Side-chain replacements in a minibinder directed at a pentapeptide repeat-containing protein

The target was a pentapeptide repeat-containing protein from Actinomycetes, possibly a single domain of it.

Target sequence: MFDDAEFGEGSCIYFRLAEFRGGHIRFNRAAFSGGWITFDSARFTGAQVSFREARFSAGEIHFEDAEFAAGTVDFAGAYFTGATVNFAEQHHPTVYTTAPAARFCGATIDFSNAAKYSHPPQFDTARTMQGC

Starting binder, the first template: MRALEIEMGGVTFRFPISKSDEKGIGSDASFLLFRMDSDSDLEIEEISEDEDTGEVTVEITDSSGSTRIVTFTARIVEV

The predicted pose of the binder on its target:
């Protein structure tokens, strides 16, 4: 797992289309300062994705078209100060494609005791969130 | 410990809460919920809050000038 890891410029983690059937994916106390992590189109069926006390100062973490069936994305104690953490629809004008928003079927996004929200994760909250 | 839970569609968001009473939780929930939207120019007007169910209805005007009605529930829970 990736507890206490550092993700700076040049870091790349690809979980695109991955299937997580329970269990934990952990980034507790990780520092995101320039890397790229993608869970695009991944499926989480009861999995726990944890970023407890993580620092999101720069870089990008993407969840476009991911599906969360139950389970939790846990951001307790996290610092959102500059990194892009995206669950929202993304339009890519140069290639004329749109990556759909993440879908949630009974999942929880937990910001309990979160330390800072100056640059919060992005969702399509002004439009109907897609679910099951 | 107490948290503000906001439910919208198939997702539940949990946020820390520092308040000791339950006044204005619909307004608080709207702020927390819509600050996470990628459109930084949203205008939100609360239309109603149902004290029995916790249902909150707002009118949102986006940066293009389009309006829509959004409904969510907000409640304080023990965690």

All structures and outcomes below were predicted by computation, and none was checked by experiment.

Variant 1. If p.Met8Ile/p.Asp37Ser was made, predicted binding was comparable, and the template was kept. Ile8, in the binder's first strand, preserved methionine's contact with target Met129. Binder loop residue Asp37 had hydrogen-bonded to the backbone of target Thr125 and Ala126, whereas Ser37 only grazed Phe123 and Thr125. New packing along the binder's second strand may have offset the losses.

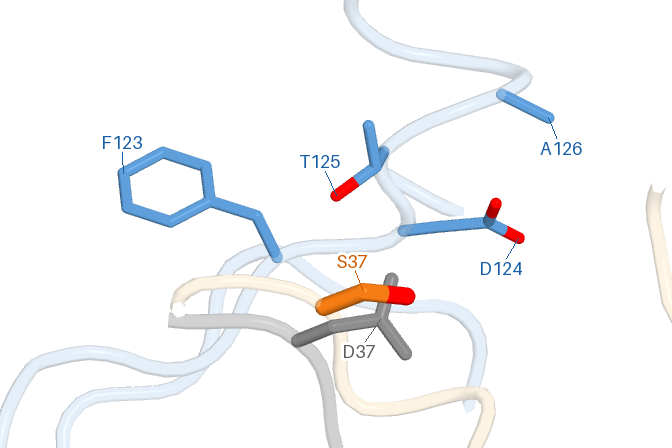
Close-up of p.Asp37Ser, with the old side chain gray, the new one orange and target residues Phe123 to Ala126 blue. Here and below, any dashes link polar atoms that lie close in one sampled model; the description keeps to bonds found in a majority of the models.

Variant 2. Where p.Arg14Ala/p.Ile60Thr was made, predicted affinity fell steeply, and no reliable complex emerged. Arg14, in the binder's second strand, had paired its backbone with target Ile109 and Phe111 while resting against Thr108 and Asp110. Ile60, in the fourth strand, had contacted target Ala126. Lost side-chain reach at 14 or added polarity at 60 could have been responsible.

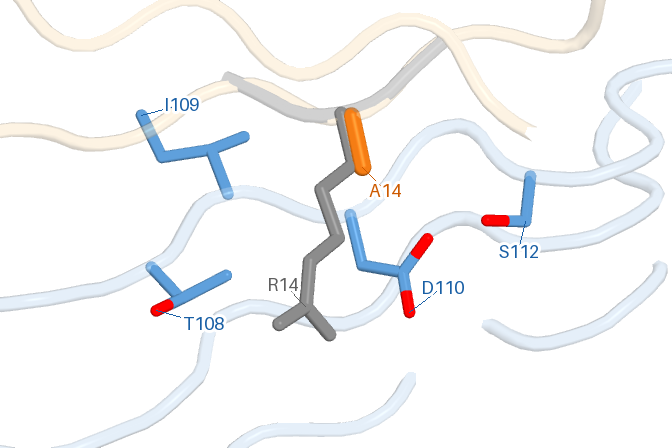
Close-up of p.Arg14Ala with target Thr108, Ile109, Asp110 and Ser112.

Variant 3. Under p.Phe13Lys/p.Asp37Thr, the modelled interaction was strongly disfavoured, and the binder could not be placed with confidence. Phe13, in its second strand, had lain against target Ile109 and Phe123. Burying a charged lysine among these nonpolar groups was probably costly, although the backbone hydrogen bonds made by binder Asp37 were also at stake.

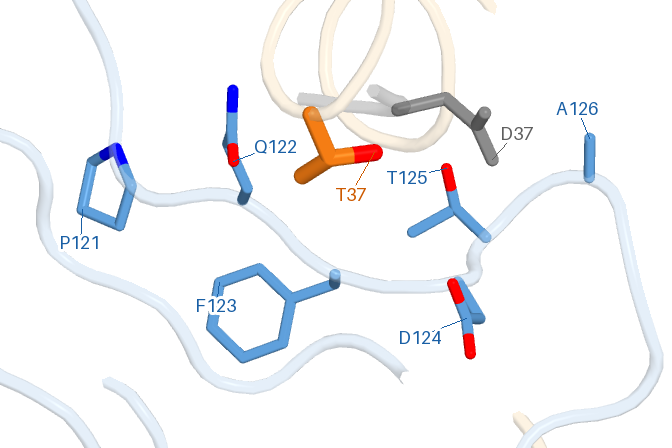
Close-up of p.Asp37Thr with target Pro121 to Ala126, the variant superimposed on the earlier design's pose.

Variant 4. With p.Val11Ala/p.Val70Arg, the binder was predicted to bind more tightly, and this variant became the template. In the second strand, Val11 had contacted target Phe104, Ile109 and Met129; the smaller Ala11 met Phe104 and Gly106. In the fifth strand, Val70 had scarcely reached the target, but Arg70 lay against target Met129 and hydrogen-bonded to Gln130 and the Ala126 backbone. Arginine's long stem and polar tip plausibly suited this mixed surface, though neither replacement was tested alone.

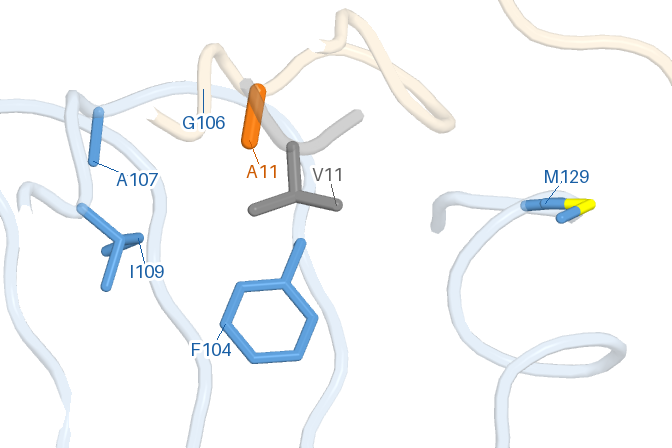
Close-up of p.Val11Ala with target Phe104, Gly106, Ala107, Ile109 and Met129.

Variant 5. If p.Arg14Lys/p.Phe15Ala was made, binding was expected to be much poorer than the template's. Binder Lys14 kept the backbone pairing but lacked the salt bridge that Arg14 made to target Asp110 in this template. Next along the strand, Ala15 only brushed target Phe111, against which Phe15 had packed. Positive charge alone apparently did not secure the salt bridge, and losing the aromatic ring may have mattered as much.

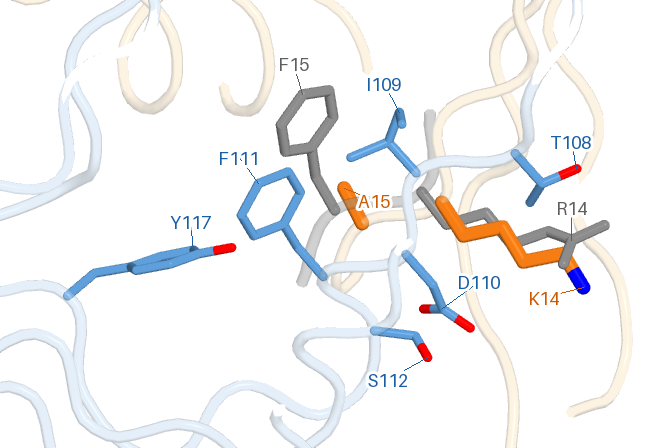
Close-up of p.Arg14Lys/p.Phe15Ala with target Thr108 to Ser112 and Tyr117.

Variant 6. Where p.Ala11Leu/p.Ile60Val was made, computed affinity dropped sharply. Binder Leu11 reached target Phe104, Ile109 and Met129, as the original valine had, while the backbone bond from binder Gly9 to Met129 disappeared. Binder Ile60 had packed against target Ala126 and Met129, but the shorter Val60 hardly reached Ala126. Extra bulk at 11 may have displaced Met129 just as position 60 offered it less support.

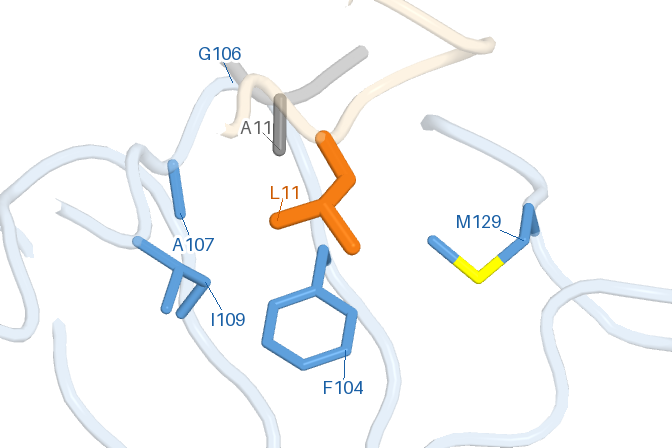
Close-up of p.Ala11Leu with target Phe104, Gly106, Ala107, Ile109 and Met129.

Variant 7. Under p.Met36Ile/p.Ser38Ala, the predicted interaction was favoured, and both replacements were carried into the template. In the binder's helix, Ile36 kept methionine's contacts with target Pro120 and Phe123, gave up Tyr117 and Pro121, and gained Thr125. Positions 36 and 38, the latter in the following loop, both retained backbone bonds to Phe123. The less flexible isoleucine may have fitted this largely nonpolar patch better, but its effect was not separated from that of Ala38.

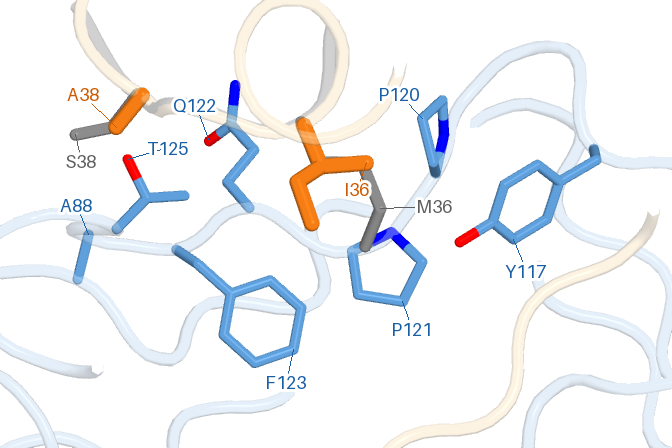
Close-up of p.Met36Ile/p.Ser38Ala with target residues including Tyr117, Pro120, Phe123 and Thr125.

Variant 8. With p.Ala38Tyr/p.Arg68Trp, the modelled binder bound far less tightly than the template. Binder Tyr38 exchanged the backbone bond to target Phe123 for contacts with Ala88 and the Glu89 backbone. Trp68, in the fifth strand, settled against target Ala126, which Arg68 had only skimmed. Binder Ile36 lost its own bond to Phe123 and its contact with Pro120, suggesting that the added bulk dislodged this target segment.

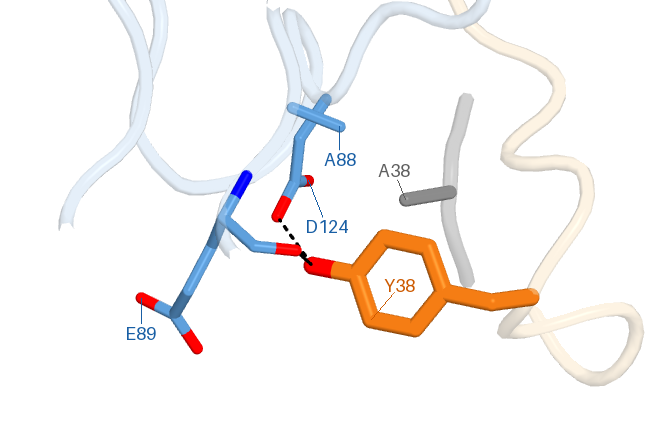
Close-up of p.Ala38Tyr with target Ala88, Glu89 and Asp124, the old binder superimposed on the new pose.

Variant 9. If p.Met8Ile/p.Asp37Val was made, predicted binding was much poorer. Binder Ile8 kept the contacts with target Thr128 and Met129. Binder Asp37, although near the similarly charged target Asp124, had hydrogen-bonded to the side chain and backbone of Thr125, which nonpolar Val37 merely grazed. Since Ile8 had been tolerated in variant 1, albeit on another template, valine was the likelier cause.

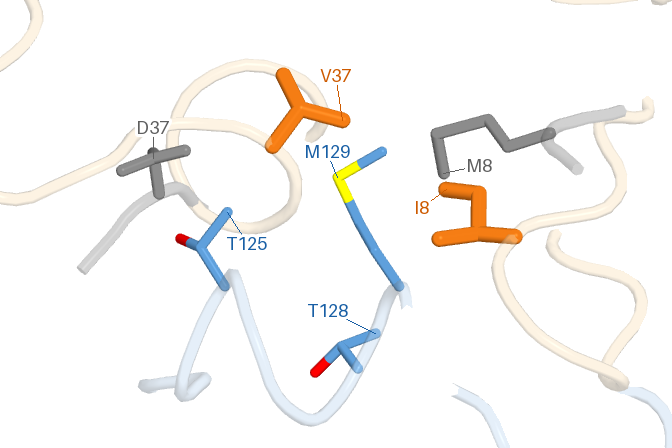
Close-up of p.Asp37Val/p.Met8Ile with target Thr125, Thr128 and Met129, the old binder superimposed on the new pose.

Variant 10. Where p.Asp37Tyr/p.Ile60Met was made, modelled affinity declined greatly. Neither new side chain stayed in contact with the target, so the bonds to target Thr125 and the packing against Ala126 and Met129 were lost. Binder Arg35 also released the backbone of target Tyr117, and Ile36 released Pro120 and Phe123. Compact side chains may have been needed to seat this part of the target.

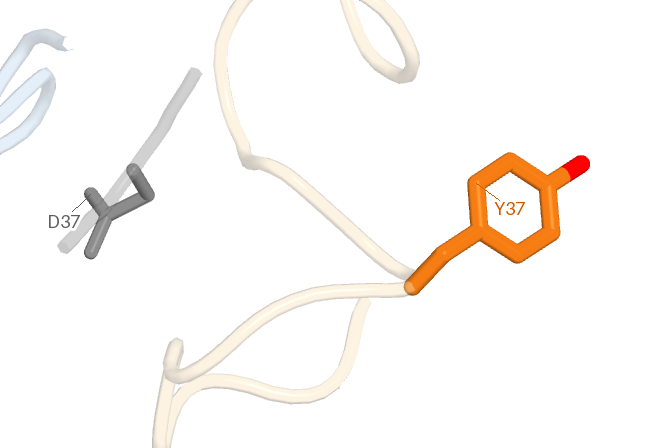
Close-up of p.Asp37Tyr, the old binder superimposed on the new pose, with no target residue near enough to be drawn.

Variant 11. Under p.Met8Leu/p.Arg14Phe, the computed interaction was heavily disfavoured. Binder Leu8 still met target Thr128 and Met129. Binder Phe14 maintained the strand pairing and covered target Thr108 and Asp110, but could not form the salt bridge. An uncharged ring was presumably a poor partner for aspartate, though the accompanying loss of the target contacts of binder Ile60 had no evident explanation.

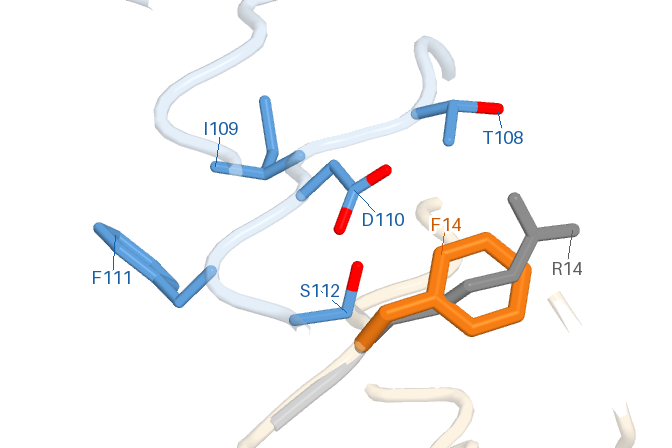
Close-up of p.Arg14Phe with target Thr108 to Ser112.

Variant 12. With p.Ala3Lys/p.Pro16Ile, the binder was predicted to bind much less tightly. In its first strand, Ala3 had scarcely met the target, whereas Lys3 formed a salt bridge with target Asp110 and a hydrogen bond to Ser112. Binder loop residue Pro16 had nestled against target Phe111, Ala114 and Tyr117, but Ile16 faced the polar Ser112 and Asn113. The new bonds apparently could not compensate for losing proline's rigidity and aromatic neighbours.

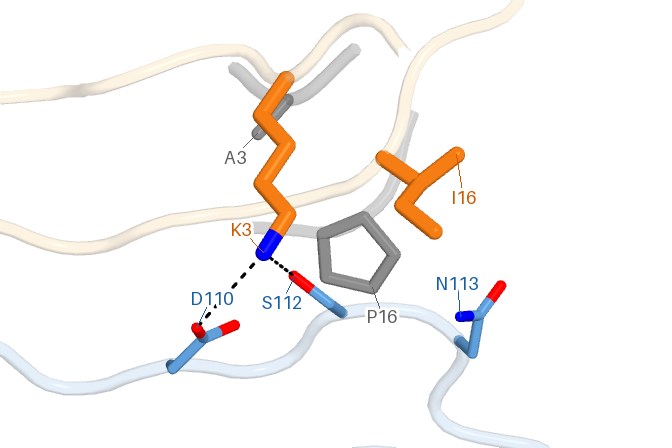
Close-up of p.Pro16Ile/p.Ala3Lys with target Asp110, Ser112 and Asn113, the old binder superimposed on the new pose.

Variant 13. If p.Arg14Leu/p.Asp37Trp was made, binding was expected to be far poorer. Binder Leu14 kept the backbone pairing but lost the salt bridge to target Asp110. Binder Trp37 spread across target Phe123, Thr125, Thr128 and Met129 without aspartate's hydrogen bonds, and neighbouring Ile36 lost target Pro120. Broader nonpolar contact seemed a poor substitute for these specific polar interactions.

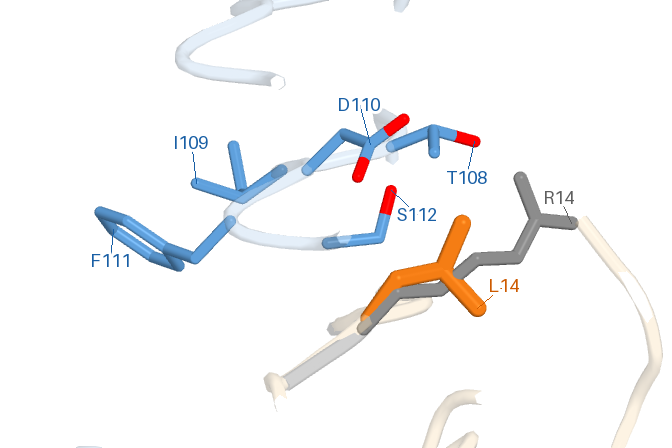
Close-up of p.Arg14Leu with target Thr108 to Ser112.

Variant 14. Where p.Phe15Ala/p.Leu33Lys was made, predicted affinity fell substantially, and no dependable binding arrangement was found. Binder Phe15 had lain against target Phe111, and Leu33, in the binder's helix, against Thr125. Both variants containing Ala15 fared poorly, consistent with a need for the ring, although the charge introduced at 33 could also have contributed.

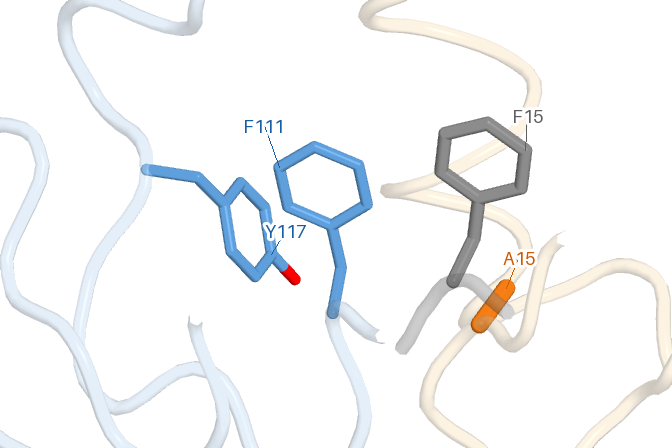
Close-up of p.Phe15Ala with target Phe111 and Tyr117.

Variant 15. Under p.Thr12Asn/p.Ile36Asp, the modelled interaction was strongly disfavoured. Asn12, in the binder's second strand, kept the backbone bonds to target Ala107 and Ile109 but lost threonine's contact with Thr108. Binder Asp36 retained only a glancing contact with target Phe123, giving up the backbone bond and the packing against Pro120 and Thr125. A carboxylate was probably ill suited to a site that had accepted methionine and isoleucine.

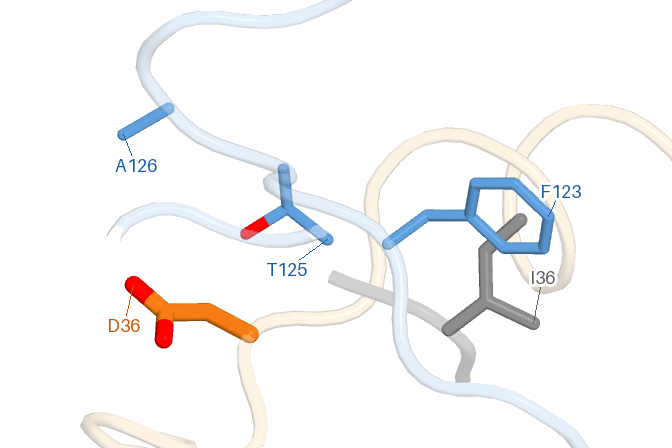
Close-up of p.Ile36Asp with target Phe123, Thr125 and Ala126, the old binder superimposed on the new pose.

Variant 16. With p.Phe13His/p.Ile60Phe, the binder was predicted to bind far less tightly, and its placement was uncertain. Binder Phe13 had sat among target Phe104, Ile109, Phe123 and Thr128, where histidine's smaller, polar ring was presumably a poor match. Binder Phe60 may also have crowded target Ala126 and Met129, against which isoleucine had fitted.

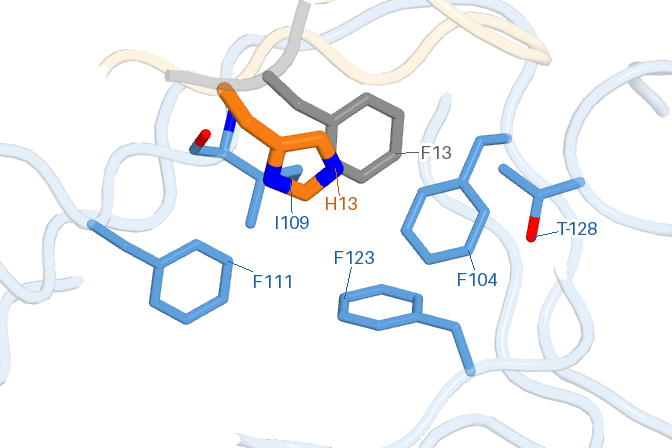
Close-up of p.Phe13His with target Phe104, Ile109, Phe111, Phe123 and Thr128, the variant superimposed on the earlier design's pose.

The best design overall was variant 7, carrying p.Val11Ala/p.Met36Ile/p.Ser38Ala/p.Val70Arg. Its predicted binding was far better than the starting binder's, and its interface was modelled with confidence.

Final binder sequence: MRALEIEMGGATFRFPISKSDEKGIGSDASFLLFRIDADSDLEIEEISEDEDTGEVTVEITDSSGSTRIRTFTARIVEV

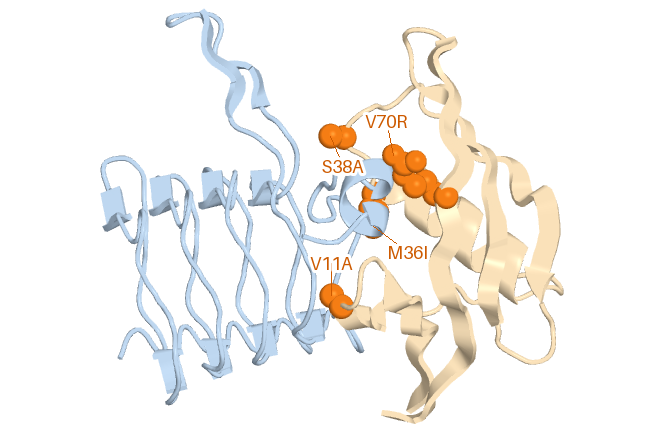
The whole final complex, with the target pale blue, the binder pale orange and side chains that differ from the start shown as orange spheres.

Because replacements came in pairs, preferences at single positions remained inferences. The predictions favoured a binder strand pairing through positions 12 and 14 with the backbone of target Ala107, Ile109 and Phe111. Along it, they favoured a small residue at 11, phenylalanine at 13 against target Phe104, Ile109 and Phe123, arginine at 14 opposite Asp110, and phenylalanine at 15 followed by proline beside Phe111.

Against target Pro120 to Gln130, the predictions favoured nonpolar binder residues at 8, 33 and 36, and a small residue at 38 with its backbone bonded to Phe123. Binder position 37 suited aspartate, bonded to target Thr125; serine was tolerated on the starting template, whereas variants with branched or aromatic residues there fared poorly. Isoleucine at 60 and arginine at 70 were favoured around target Ala126 and Met129.

The predictions argued against charged or polar groups at binder positions 13 and 36, any tested departure from Arg14 or Ile60, trimming Phe15, and bulk at 11, 37 or 38, even where a larger side chain made new contacts.